The target was a DUF4325 domain-containing protein from Methanimicrococcus sp. Hf6.

Target sequence: MIIKATNHFKTGYSVEDSDILSNLIDSALANGEEKIIIDFTGIVDYCPAFFRFALTHRLEDMTREKYDERFRLIGLSELGKGAYKLTYDNMVSHYSLSPKARRELEKKLEELVQEYLY

Starting minibinder sequence: MVEELVKLYKKPKNDENIEEIREEIIELAEEKLEEYDDDDDGDSLKKYYKEAAEVLLEIAEKVSTKDQLKVMLRFYMYLLMVQEVKQ

The predicted pose of the binder on its target:
Amino acid sequence: MIIKATNHFKTGYSVEDSDILSNLIDSALANGEEKIIIDFTGIVDYCPAFFRFALTHRLEDMTREKYDERFRLIGLSELGKGAYKLTYDNMVSHYSLSPKARRELEKKLEELVQEYLY
Amino acid sequence: MVEELVKLYKKPKNDENIEEIREEIIELAEEKLEEYDDDDDGDSLKKYYKEAAEVLLEIAEKVSTKDQLKVMLRFYMYLLMVQEVKQ
């Protein structure tokens, strides 16, 4: 199955666009698709968080090998390739940690970035 | 590097001062690219930081709102913290 990004959303950047892609992927998986190709040709704006919310969070529920067999991204710009590589590598590392270690690390981040009330 | 990103994350932000914060992110990324250009081959942590700095530099040119900036900085901080734990 091929999902053509420009038919459905305009960026690889916004939360709204990541939700659109995530829902398209969920529908494809629910239909029994074994291979999903996402074509980003024409998308120029990217951030790593987009890929996490739309795609790489799925590494929690499947092995890296199955993820790599199921998902293929094409048409990425150089920025898109870099943002995806960073996200993919991070999420592989993240899910290699125990659930407890993941929660502790996320808690430490929240403590570092916590803003005080006025 | 994480401490430097925390400082940028905590600066007062609105859509009017994003250009100043963008410039500081670009300066940080360029500094880290120079720092990580050492001869130390096979250090996967240094390679990862270099790749992260390269992407941060390109994304900084495209950030247009404070919410996008905060999401980017949080993600980058977490990315570095995960790699430090695995070291």

All structures and binding effects here were computed, not measured, and may be mistaken.

The first variant changed the binder's V to F at position 55, in helix 3, and V to M at position 82, in helix 4. Computed binding went down. Neither the starting design nor the variant settled into a reliable pose, so contacts could not explain the drop. The starting sequence remained the working design.

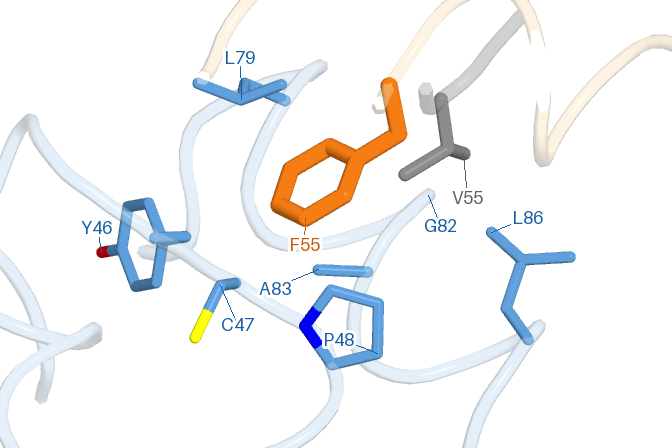
V to F at position 55 is shown near target C47, P48, L79 and L86, with the old side chain gray, the new one orange and the target's residues blue. In every panel, a dashed line is a polar contact in that particular model; the text goes by what most predictions agree on, which may be fewer bonds.

Changing K to Y at position 70, in helix 4, made no real difference by the score. An aromatic ring replaced a positive charge, but the binder's placement stayed uncertain, and the mutation was dropped.

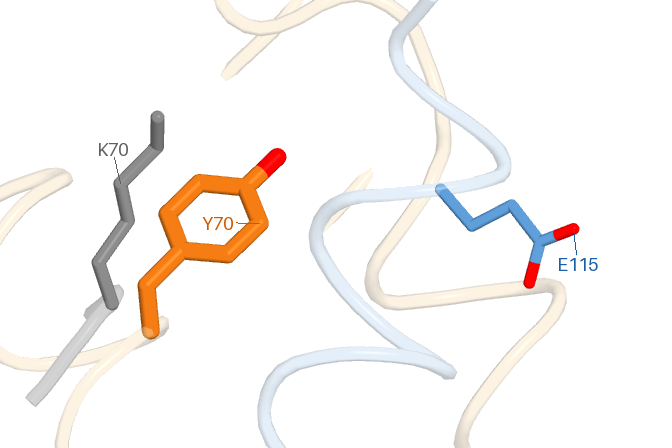
K to Y at position 70 is shown with target E115.

Q to E at position 83, also in helix 4, was predicted to be advantageous. The binder now had a credible pose, in which E83 hydrogen bonded to target S93. A carboxylate is a strong acceptor for a serine hydroxyl, which may have helped fix the helix in place. This variant became the working design.

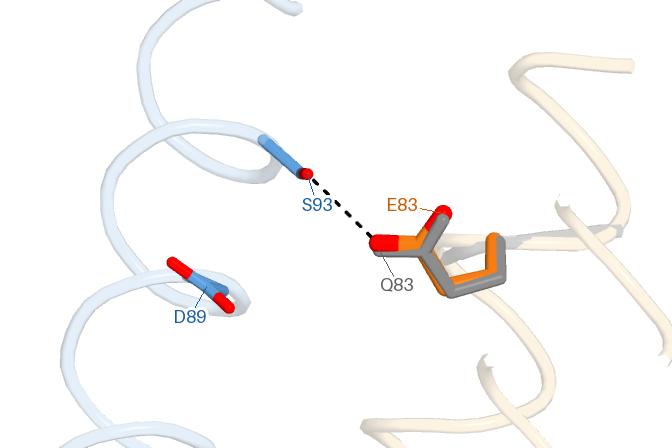
Q to E at position 83 is shown with target D89 and S93.

A variant with K to R at position 10, in helix 1, and R to M at position 74, in helix 4, was inferior by the score. Binder K10 had hydrogen bonded to the backbone of target L112 and touched V113, while binder R74 had rested on target L109 and formed a salt bridge with E110. The variant had no dependable pose and was set aside. Methionine cannot make that salt bridge, though either mutation could have been responsible.

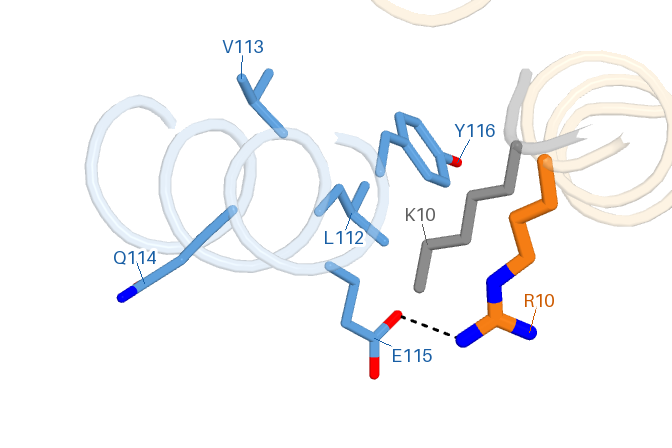
K to R at position 10 is shown with target residues L112 through Y116.

Computed binding fell sharply with R to E at position 74 and K to Q at position 86. Binder K86, in helix 4, had lain against target S93 and hydrogen bonded to it, and E74 would put a negative charge where arginine had paired with target E110. Repulsion was a plausible cause, but the pose became too uncertain to check. Neither mutation was kept.

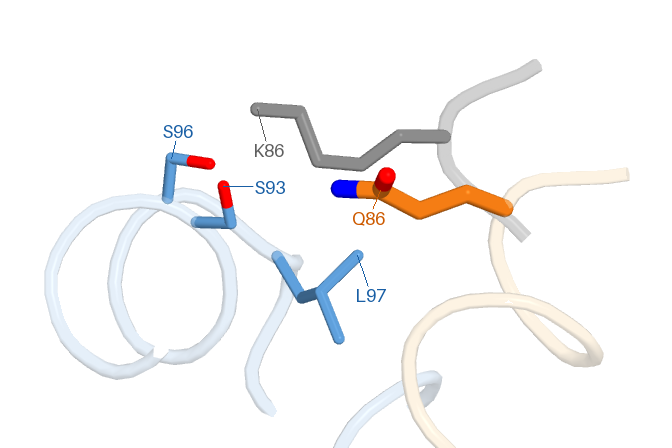
K to Q at position 86 is shown with target S93, S96 and L97.

Two mutations in helix 1, V to I at position 2 and Y to W at position 9, were predicted to be tolerated, with no net gain. Binder V2 had only grazed target L112, and I2 found no lasting contact. W9 leaned on target V113 as Y9 had. Elsewhere, binder Y48 gained a hydrogen bond to the backbone of target L86 and binder V82 reached target N90, while binder K10 and M77 lost contacts. These shifts may have offset one another, and the working design stayed the same.

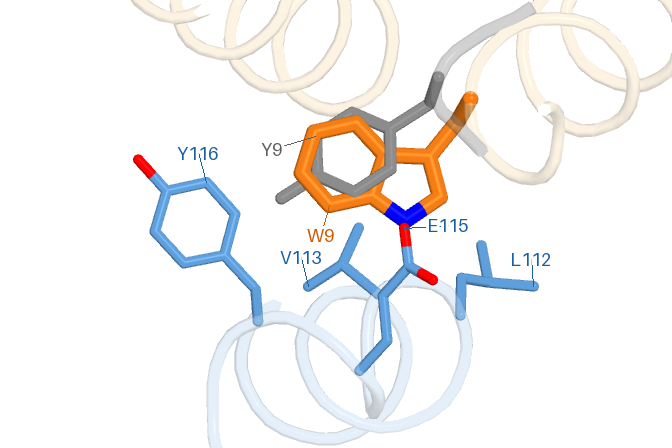
Y to W at position 9 is shown with target L112, V113, E115 and Y116.

Combining K to I at position 10 with M to F at position 77, in helix 4, was predicted to be severely damaging. Isoleucine could not supply lysine's hydrogen bond to the backbone of target L112. A rigid ring may also have fitted poorly where flexible M77 had nestled against target L109 and V113. No trustworthy pose remained to test either idea, and the pair was discarded.

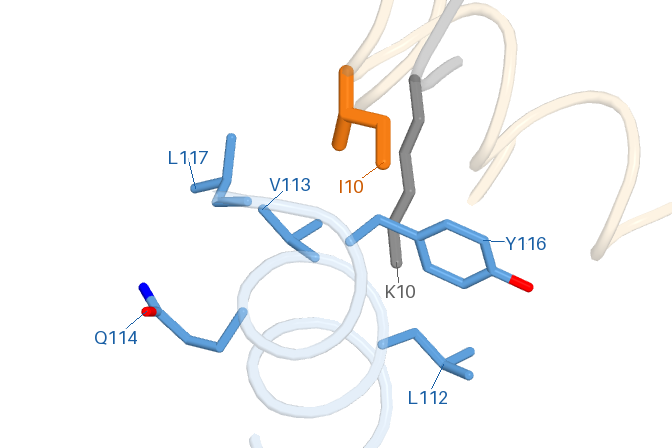
K to I at position 10 is shown with target L112, V113, Q114, Y116 and L117.

The variant carrying E to D at position 58, in helix 3, and K to V at position 86 was far inferior by the score. Binder E58 had touched target L79, which the shorter aspartate might not reach, and valine could not hydrogen bond to target S93 as K86 had. Both are also poorer helix formers than the residues they replaced. The pose was again unresolved, and neither was retained.

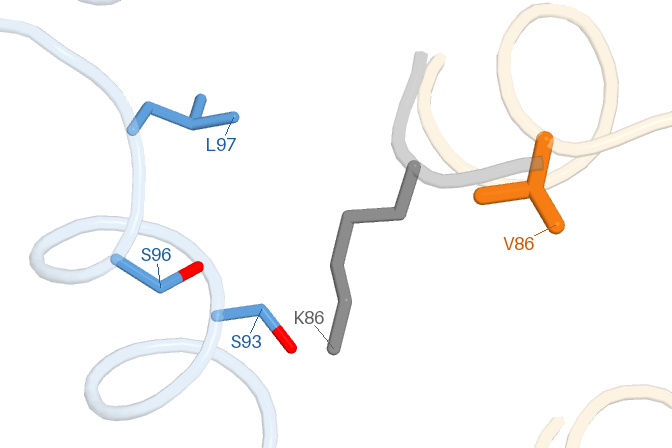
K to V at position 86 is shown with target S93, S96 and L97, with the variant overlaid on the earlier design's pose.

With L to M at position 79 and V to T at position 82, both in helix 4, computed binding went up. Binder L79 had contacted target L86 and N90, whereas M79 contacted P48 and N90 and hydrogen bonded to N90 through its backbone. T82 kept valine's contact with target S93 and added H94 and L105. Binder Y48 also bonded to the backbone of target L86, and binder Y76 met target P48. The helix seemed to sit more snugly, and both mutations entered the working design.

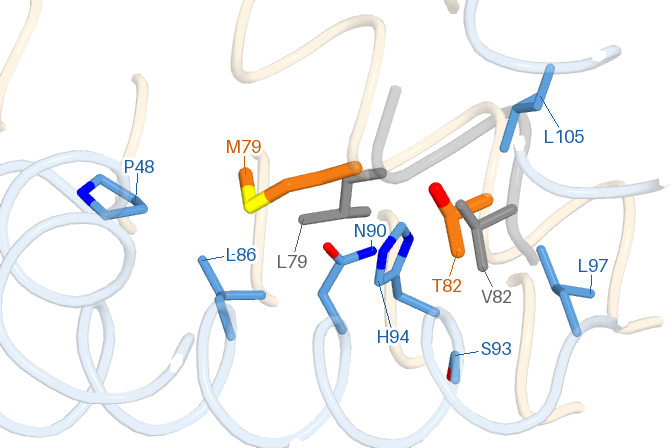
L to M at position 79 and V to T at position 82 are shown with target P48, L86, N90, S93, H94 and L105.

K to A at position 86, made alone, was superior by the score and was carried forward. Alanine gave up the hydrogen bond to target S93 but still touched that residue, and binder I59 gained a contact with target C47. The lysine's bond was evidently dispensable, and a small, helix-favoring residue may have suited this spot better. The earlier losses with glutamine and valine here could have come from their partner mutations.

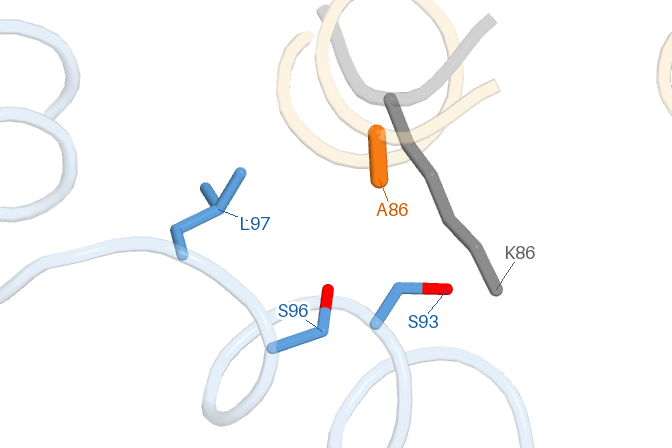
K to A at position 86 is shown with target S93, S96 and L97.

V to R at position 55, together with F to W at position 75 in helix 4, sent computed binding steeply down. Binder V55 had fitted against target G82, A83 and L86, but R55 held only L86. W75 kept phenylalanine's contacts with target A49 and R52 but traded P48 for F53. Binder Y48 lost its hydrogen bond, and binder E51 its salt bridge to target K85. A long, charged residue on that small nonpolar patch may have displaced helix 3, though the larger ring could also have contributed. The variant was dropped.

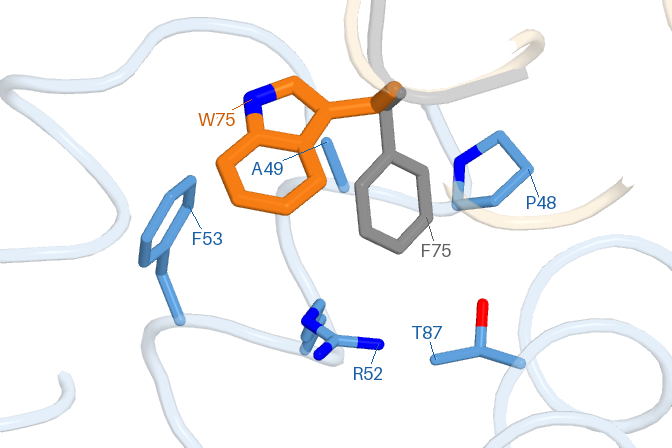
F to W at position 75 is shown with target P48, A49, R52, F53 and T87.

Pairing E to W at position 51, in helix 3, with M to V at position 81, in helix 4, was predicted to be highly damaging. Binder E51 had paired with target K85, despite lying near the like-charged D89. Binder M81 had spanned target L105, K108, L109 and L112, probably too broad a surface for valine. The variant had no reliable placement, leaving the cause open, and it was not kept.

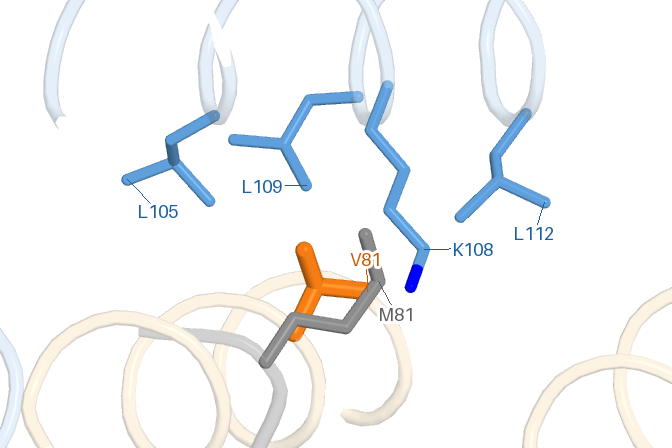
M to V at position 81 is shown with target L105, K108, L109 and L112.

E to Y at position 51 and A to V at position 52 together proved inferior by the score. Y51 exchanged the salt bridge for a contact with target L86, while V52 lost alanine's hold on that same leucine. Binder V55 came away from target G82, A83 and L86, suggesting that the added bulk shifted helix 3. New contacts elsewhere, including binder K62 with target Y13, did not compensate, and the working design was unchanged.

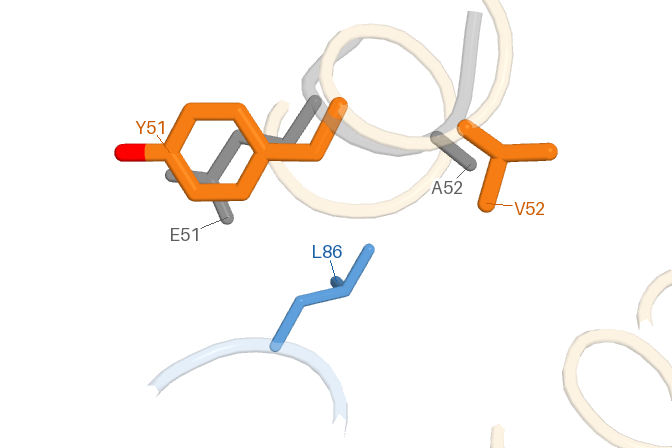
E to Y at position 51 and A to V at position 52 are shown with target L86, with the old binder overlaid on the new pose.

Computed binding dropped heavily after A to P at position 52 and Y to R at position 78, in helix 4. P52 still touched target L86, but proline tends to distort helices, and nearby binder Y48 lost its grip on that residue. Binder Y78 had hydrogen bonded to target H94 and lain against H94 and L109. R78 kept L109 and formed a salt bridge with target E106, but lost H94 and approached the positive target R52. Either mutation could have done the harm, and both were discarded.

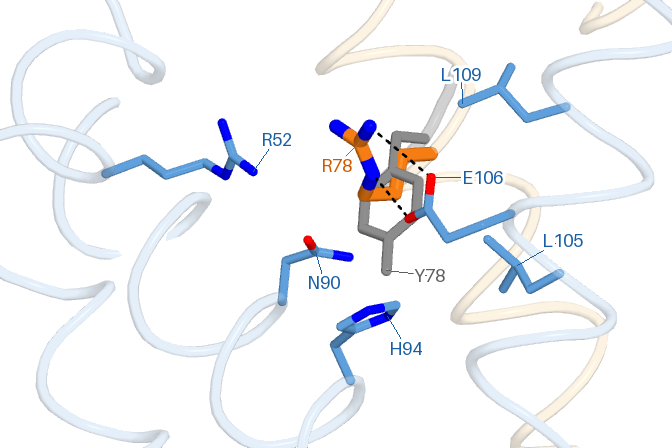
Y to R at position 78 is shown with target R52, N90, H94, L105, E106 and L109.

F to Q at position 75, with T back to V at position 82, left computed binding about level. Q75 lost the ring's contact with target P48 but still touched A49 and hydrogen bonded to R52, perhaps a fair exchange. V82 contacted target S93 and H94 as threonine had, plus N90. Neither the ring nor the hydroxyl appeared essential in this combination, but the working design kept F75 and T82.

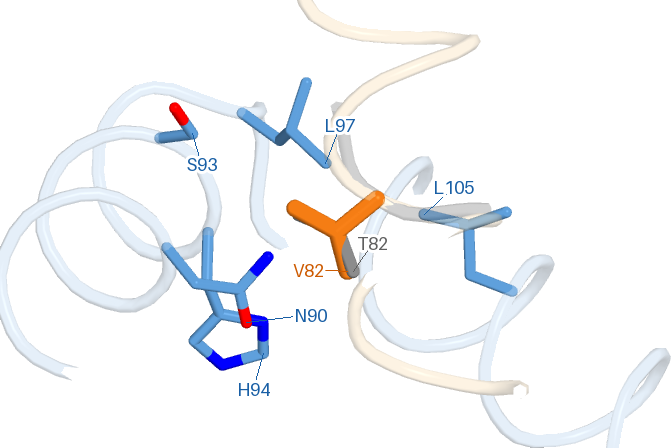
T to V at position 82 is shown with target N90, S93, H94, L97 and L105.

The variant with Y to F at position 76 and M to I at position 77, both in helix 4, was far superior by the score. F76 kept tyrosine's contact with target P48 and added L86, while I77 held target L109 but released V113. Binder M79 also reached target L86, and binder V63 and Q68 engaged target Y13, although a few other contacts were lost. Removing a hydroxyl beside nonpolar residues may have allowed a closer fit, but neither mutation was tested alone. Both were kept.

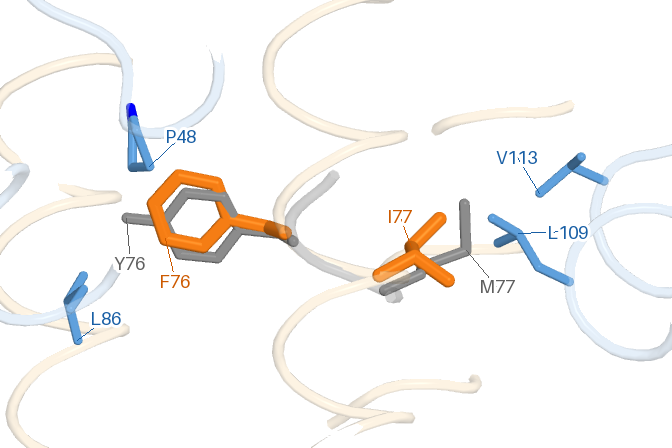
Y to F at position 76 and M to I at position 77 are shown with target P48, L86, L109 and V113.

That variant was the best overall, with a confidently modelled interface and far better computed binding than the start. It carried F76, I77, M79, T82, E83 and A86, all in helix 4.

Final sequence: MVEELVKLYKKPKNDENIEEIREEIIELAEEKLEEYDDDDDGDSLKKYYKEAAEVLLEIAEKVSTKDQLKVMLRFFIYMLMTEEVAQ

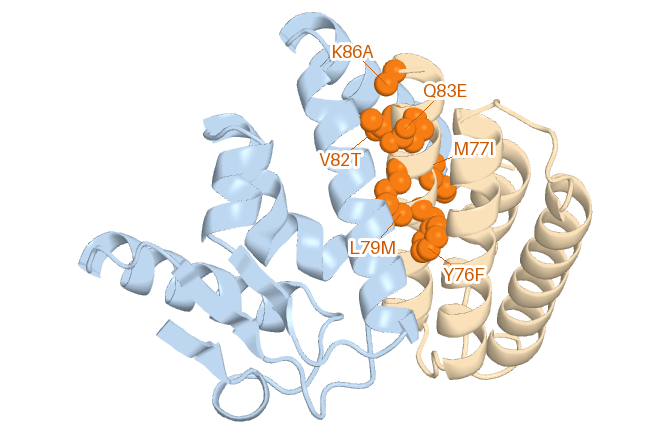
The whole final complex is shown with the target pale blue, the binder pale orange and the side chains that differ from the start as orange spheres.

Against this target, the predictions favored a largely nonpolar face on binder helix 4, supported by helices 3 and 1. Binder F76 and M79 covered target P48 and L86, while binder I77, Y78 and M81 lay along the target surface around L109. Compact binder A52 and V55 fitted against target L86, and binder I59, V63, Q68 and V71 gathered around target Y13. Near target S93, the predictions favored glutamate at binder position 83 and alanine at 86, the only two gains traced to single mutations. Position 82 accepted threonine or valine, and 75 phenylalanine or glutamine, when the two were changed together.

The preferred designs also retained binder E51 and R74 opposite target K85 and E110, binder Y78 bonded to target H94, and binder Y48 and K10 within reach of the target's backbone. The predictions disfavored variants that removed those salt bridges, replaced K10, enlarged binder position 52 or 55, shortened 58 or 81, or introduced W75, F77 or R78. Each of these warnings came from paired mutations, so none established the effect of one residue alone.